The target was a CENP-V/GFA domain-containing protein from a fungus of the Sordariomyceta. Its binding site spanned strands, loops and short helical stretches, presenting nonpolar side chains among polar groups and exposed backbone. All the structures and binding effects described here were predicted by computation, and none was measured.

The target sequence was: MVATDPKTPGPFIPLASLAQDGWSNDDEATATCLCGTVQFAFSTQEKHILNRFVCHCADCRKLSSSMFCSAFSVPEEAVRFLRGKENVKVFQHHQTTASGKAMSNYFCATCGNLMYRTSAMQEGFYIIRLGVVDDFRLAETKLRPNMEVYIGTKVDWVPQLENMAQIGDVMALAKE

The starting design, a 70-residue minibinder with three helices, was: RSDEEYEEYKLKMSFMQMVQAAKDAGGDEEEFNKNVELLYDSLGNLKSPISLEAVKEAVRAALERLAANQ

In silico complex, binder last:
Amino acid sequence: MVATDPKTPGPFIPLASLAQDGWSNDDEATATCLCGTVQFAFSTQEKHILNRFVCHCADCRKLSSSMFCSAFSVPEEAVRFLRGKENVKVFQHHQTTASGKAMSNYFCATCGNLMYRTSAMQEGFYIIRLGVVDDFRLAETKLRPNMEVYIGTKVDWVPQLENMAQIGDVMALAKE
Amino acid sequence: RSDEEYEEYKLKMSFMQMVQAAKDAGGDEEEFNKNVELLYDSLGNLKSPISLEAVKEAVRAALERLAANQ
């Protein structure tokens, strides 16, 4: 089914990157960095979406240069790079992570766009930043966050988000 | 990873999130119900369905075990 038909609800892919070739369908969608060099497709099937969340932790605030981030996780095998995988830069650390375990941050080397993370606490999954998903409608549908985490560091002028579970240290039980 | 393995992993992670949300609610029943229901609804269609009430009972039991070990 072609989602670009103006009479049918479908993908909304605004002009927000130097590349305009993003897409989505019933089973997959693309993520593209700001400059267009890095692009991958990922599954949007419910069985592959592990979690969908807003994170208020200090690391996410630094990484996003914003007061929170939004992200979702899919299996690595449900992601396929369409171009630019060789242009991905990695920054890994464990010093400030809540779990004490390594987190790896994957950026486009050209434009600096953080696209996904991996965690030793969630092996086998890509933690994709919601903001790099090309079809903006997905953020309000299949990829809509259902929880806020690390709410202890949320700034007071961001209200509690509606229809989201409220969790402090989401990694606390995984460490036990 | 099979469909069954993904479902099992997703359920385990969601259950841990429910237990943590319950702990953070600090005994507030309204907050407990709201958080657990939101996380339960996001599980979608499970091949082995579990009722919301059974999940709440399991979350309460897990929270009691954590409190006993603290």

Each variant was made from the best design so far and compared with it.

Aspartate in place of the binder's Asn35 probably left it binding the target far less tightly. From the second helix, the asparagine had rested against target Ala165 and hydrogen-bonded to the backbone of Gln166. The variant had no reliable bound pose. Aspartate has nearly the same shape but adds a charge and cannot donate a hydrogen bond, so the amide was likely what suited this stretch of backbone.

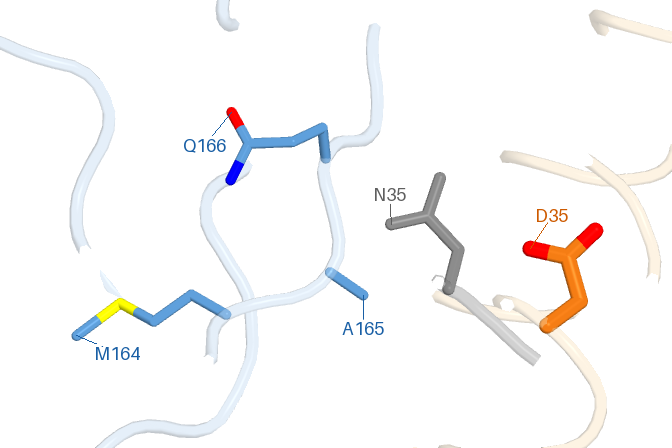
Aspartate (orange) in place of Asn35 (gray), laid onto the earlier pose near target Met164, Ala165 and Gln166 (blue). These views use one predicted model apiece and draw its polar contacts as dashes; only those that persist from model to model count as bonds in the text.

Predicted binding deteriorated sharply with aspartate in place of Leu38, one turn along the same helix. The leucine had lain against target Asn163 and Met164, and without it the binder could not be placed with confidence. A short carboxylate presumably covered this surface poorly and was costly to withdraw from water.

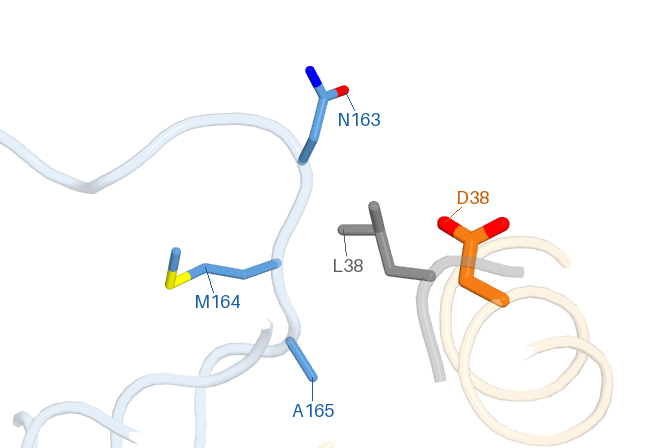
Aspartate in place of Leu38, near target Asn163, Met164 and Ala165.

With leucine in place of Asp24, the modelled hold on the target loosened greatly. This first-helix aspartate had formed a hydrogen bond to the backbone of target Gly168. A hydrocarbon side chain cannot accept such a bond, which may explain why no dependable complex emerged.

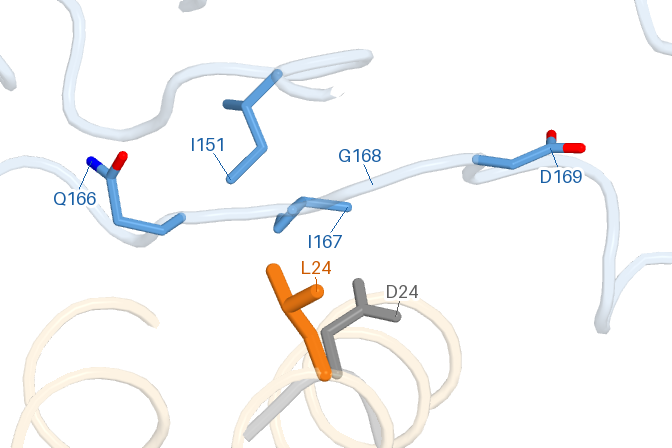
Leucine in place of Asp24, near target Ile151, Gln166, Ile167, Gly168 and Asp169.

Relative to the best design so far, leucine in place of Val19 greatly lowered predicted affinity. The valine, also in the first helix, had touched target Leu173, and the variant's position on the target was uncertain. Since both side chains are nonpolar, size or shape was the likelier cause.

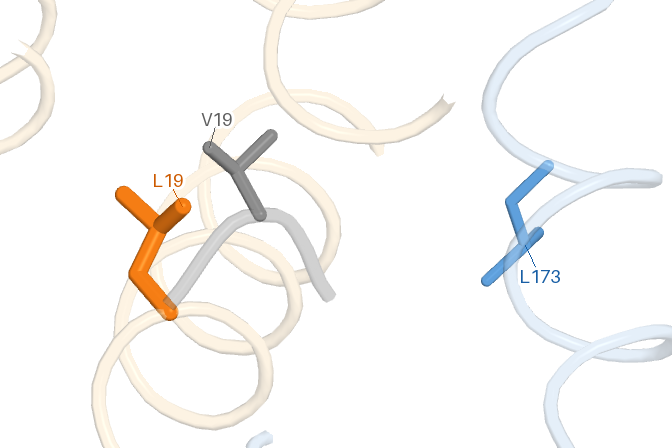
Leucine in place of Val19, beside target Leu173.

The variant with phenylalanine in place of Tyr9 was predicted to engage the target about as strongly as the best design so far. Either ring, projecting from the first helix, lay against target Leu50 and Phe125. The hydroxyl therefore appeared dispensable, but removing it brought no clear advantage, and tyrosine stayed.

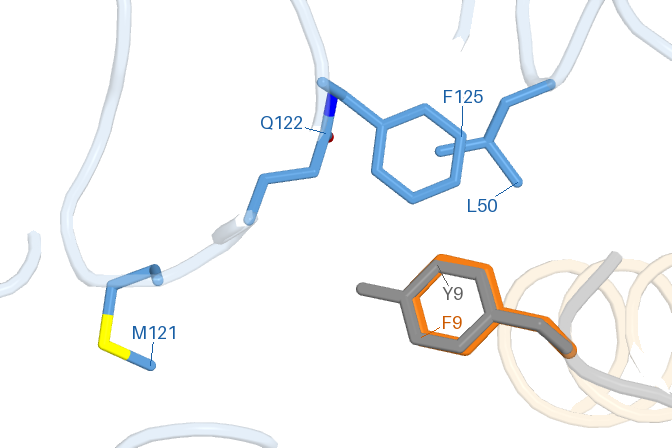
Phenylalanine in place of Tyr9, near target Leu50, Met121, Gln122 and Phe125.

Tyrosine in place of Arg1 probably weakened binding severely. The N-terminal arginine had rested on target Phe125. An aromatic ring might seem a fitting partner for phenylalanine, yet the variant yielded no trustworthy pose, and that contact alone did not explain the loss.

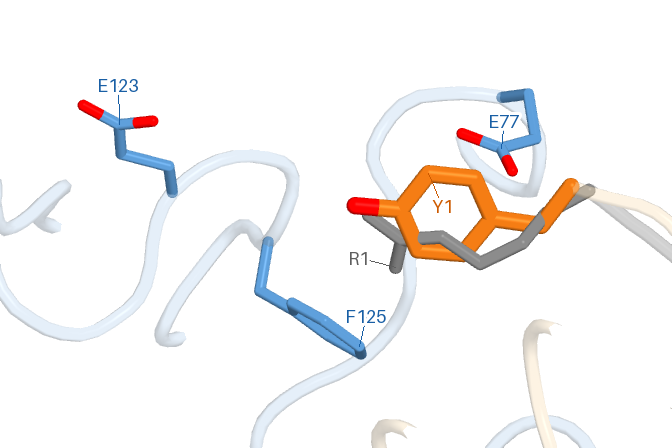
Tyrosine in place of Arg1, near target Glu77, Glu123 and Phe125.

Computed binding deteriorated markedly with tryptophan in place of Leu39. The leucine had extended from the second helix onto target Met147 and Ala165. No convincing arrangement was found for the variant, suggesting that this nonpolar patch lacked room for a broad, rigid indole.

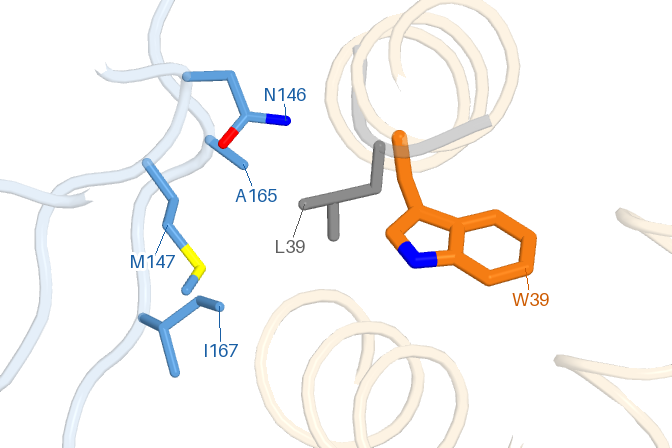
Tryptophan in place of Leu39, laid onto the earlier pose near target Asn146, Met147, Ala165 and Ile167.

With methionine in place of Val19, the predicted hold became much looser. The valine's contact with target Leu173 again gave way to an uncertain pose. Flexible methionine thus fared as leucine had. Both are longer than valine and lack its branch at the beta carbon, so the position seemed to need a compact side chain.

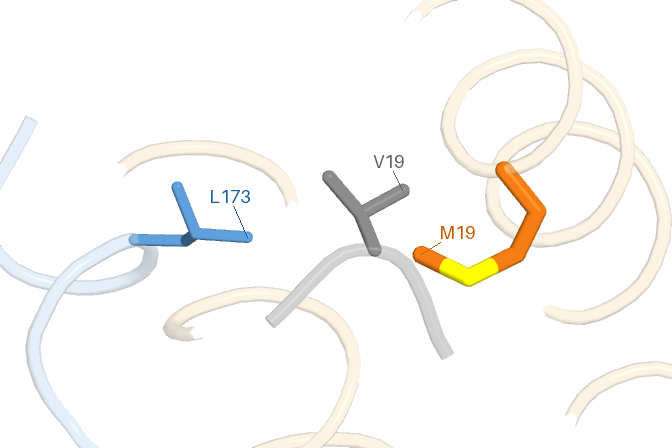
Methionine in place of Val19, laid onto the earlier pose beside target Leu173.

Alanine in place of Leu43 lowered predicted affinity far below that of the best design so far. This second-helix leucine had only grazed target Glu46, so its direct contact hardly accounted for the loss of a credible pose. It may instead have supported the packing of the binder's own helices.

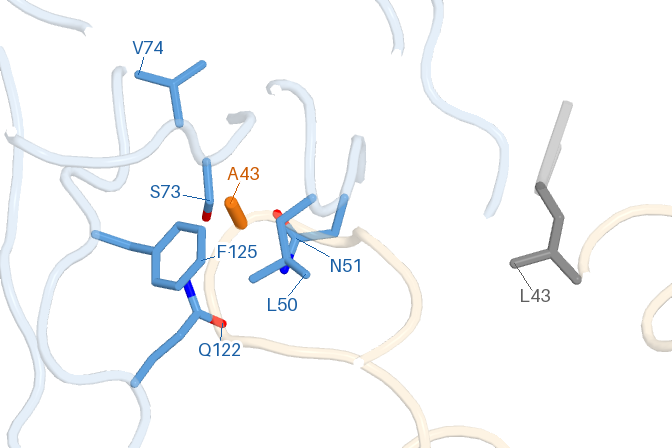
Alanine in place of Leu43, laid onto the earlier pose with target Leu50, Asn51, Ser73, Val74, Gln122 and Phe125.

The variant with isoleucine in place of Leu38 engaged the target more strongly in the prediction. Isoleucine kept the contacts with target Asn163 and Met164 and also reached Asn146, while binder Ala21 came to rest on target Ile167. Taken with the aspartate result, this suggested that the position called for nonpolar bulk and that branching nearer the backbone fitted it better. This variant became the best design so far.

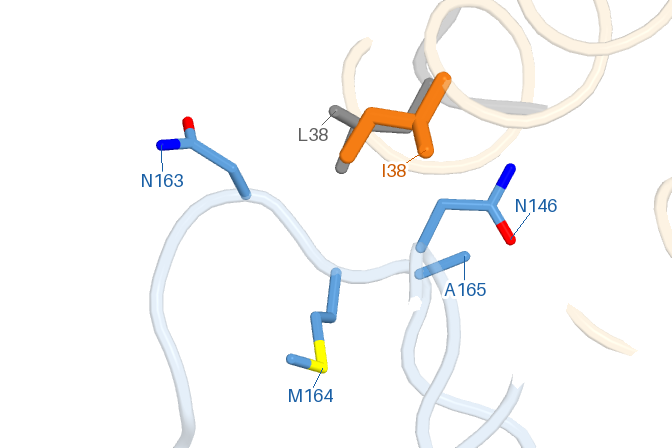
Isoleucine in place of Leu38, near target Asn146, Asn163, Met164 and Ala165.

Lysine in place of Asn45 probably left the binder holding the target about as tightly. The asparagine, in the loop after the second helix, had made no persistent contact, and lysine merely brushed target Glu46. Although their charges were complementary, no salt bridge formed, and the mutation was not kept.

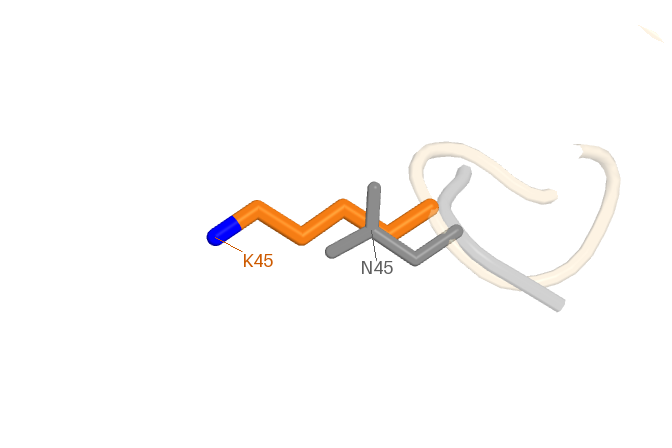
Lysine in place of Asn45, with no target residue close enough to be drawn.

Modelled binding deteriorated greatly with arginine in place of Leu66, in the third helix. Arginine exchanged the leucine's contact with target Leu173 for a salt bridge to Glu176, and binder Tyr9 gained a hydrogen bond to target Gln122. However, binder Val19 lost its contact with target Leu173, binder Met16 its contact with Ala174, and binder Lys10 its hydrogen bond to the Ile49 backbone. The new polar interactions apparently could not repay the disruption of the nonpolar cluster around Leu173.

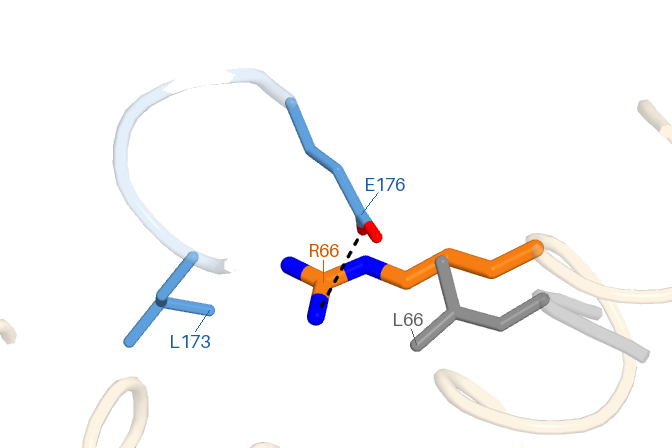
Arginine in place of Leu66, near target Leu173 and Glu176.

With leucine in place of Tyr6, the predicted hold tightened. In the isoleucine-bearing design, this first-helix tyrosine had lain against target Pro75, Glu77 and Phe125 and hydrogen-bonded to Glu77. Leucine kept only the nonpolar partners, Pro75 and Phe125. Binder Arg1 now met target Gly124 and hydrogen-bonded to its backbone, while target Ile167 gained contact with binder Gln17 and lost it with Ala21. The smaller side chain may have let the N-terminal end settle more closely. The leucine was carried forward alongside Ile38.

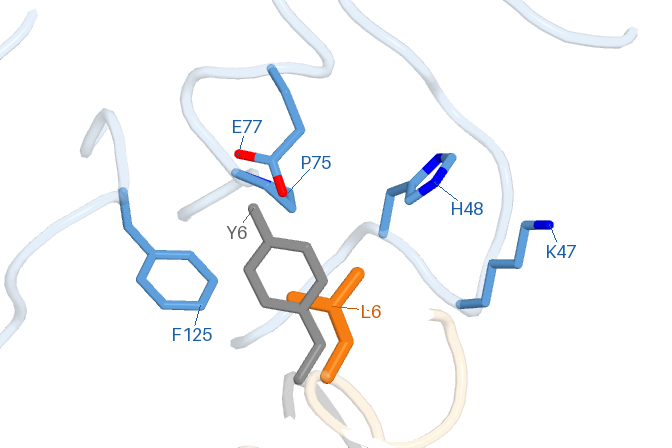
Leucine in place of Tyr6, near target Lys47, His48, Pro75, Glu77 and Phe125.

On this new background, lysine in place of Asn45 kept predicted affinity near the baseline. Both residues only skimmed target Glu46, and binder Tyr9 lost a contact with target Gln122 at no evident cost. The loop side chain seemed to contribute little, and asparagine was retained.

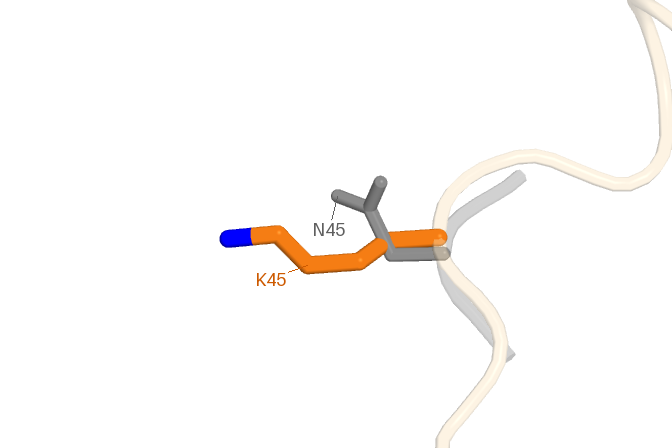
Lysine in place of Asn45 in the Leu6 and Ile38 design, with no target residue close enough to be drawn.

The variant with glycine in place of Ser42 was computed to engage the target more strongly than the best design so far. The serine, late in the second helix, had hydrogen-bonded to target Asn146, whereas glycine made only glancing contact with Arg52 and Asn146. Meanwhile, the backbone of binder Asn45 gained a hydrogen bond to target Glu46. Removing the side chain may have provided the room or flexibility for the adjoining loop to approach. Glycine was kept.

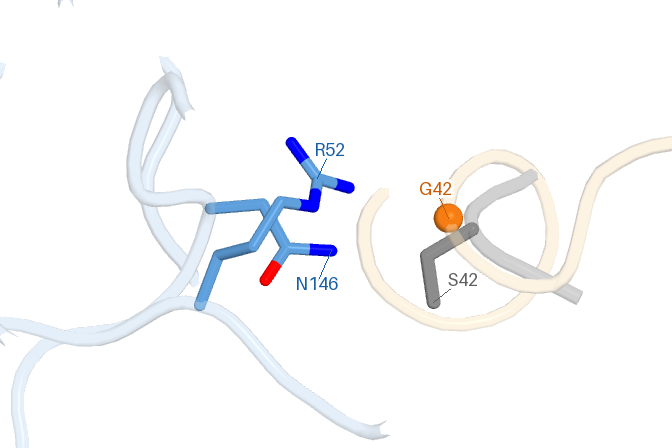
Glycine in place of Ser42, near target Arg52 and Asn146.

Tyrosine in place of Arg1 probably left this design binding less tightly. By now the arginine formed a salt bridge with target Glu77, hydrogen-bonded to the Gly124 backbone, and lay against Gly124 and Phe125. Tyrosine preserved the Phe125 contact and the bond from its own backbone to Glu77, and added a hydrogen bond to the Glu123 backbone. Losing the salt bridge and the Gly124 interactions seemed to outweigh that addition, so arginine remained.

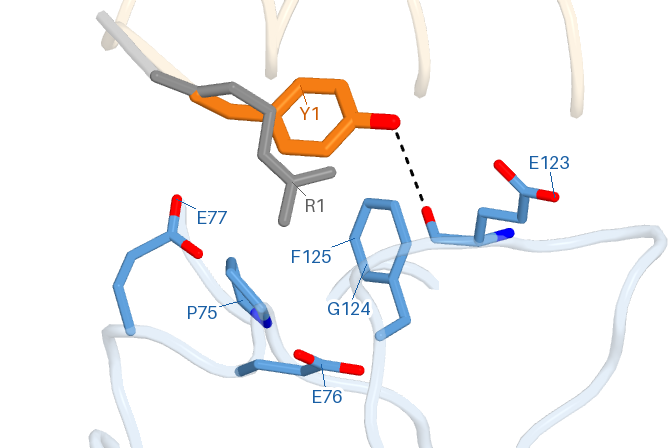
Tyrosine in place of Arg1, near target Pro75, Glu76, Glu77, Glu123, Gly124 and Phe125.

The best design overall carried leucine in place of Tyr6, isoleucine in place of Leu38 and glycine in place of Ser42. It had a confidently modelled interface and was predicted to bind far better than the starting design.

Its sequence was: RSDEELEEYKLKMSFMQMVQAAKDAGGDEEEFNKNVEILYDGLGNLKSPISLEAVKEAVRAALERLAANQ

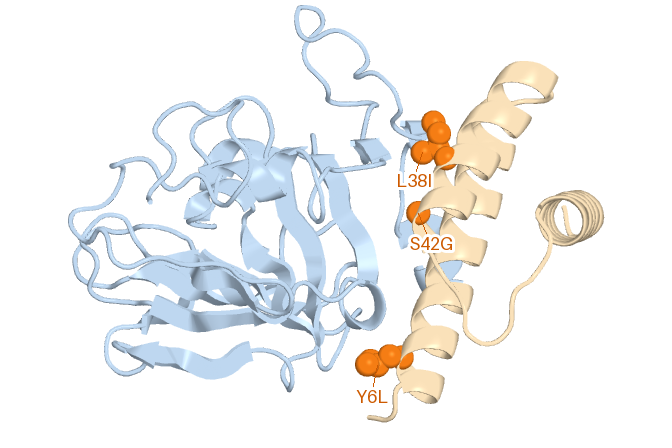
The final complex, with the target pale blue, the binder pale orange and the side chains that differ from the start as orange spheres.

For this target, the predictions favored closely fitted nonpolar side chains: binder Leu6 on target Pro75 and Phe125, an aromatic ring at binder position 9 on Leu50 and Phe125, binder Ile38 on Asn146 and Asn163 through Ala165, and binder Leu39 on Met147 and Ala165. Target Leu173 was best served by the binder's compact Val19 and nonpolar Leu66, accompanied by Met16.

The favored polar groups had definite partners, with binder Arg1 pairing with target Glu77, and binder Asp24 and Asn35 bonding to the target backbone at Gly168 and Gln166. Glycine was preferred to serine at binder position 42, while position 45 accepted asparagine or lysine. The predictions argued against enlarging the binder's Val19 or Leu39, shortening Leu43, introducing charge at positions 35, 38 or 66, or giving up Arg1 or Asp24.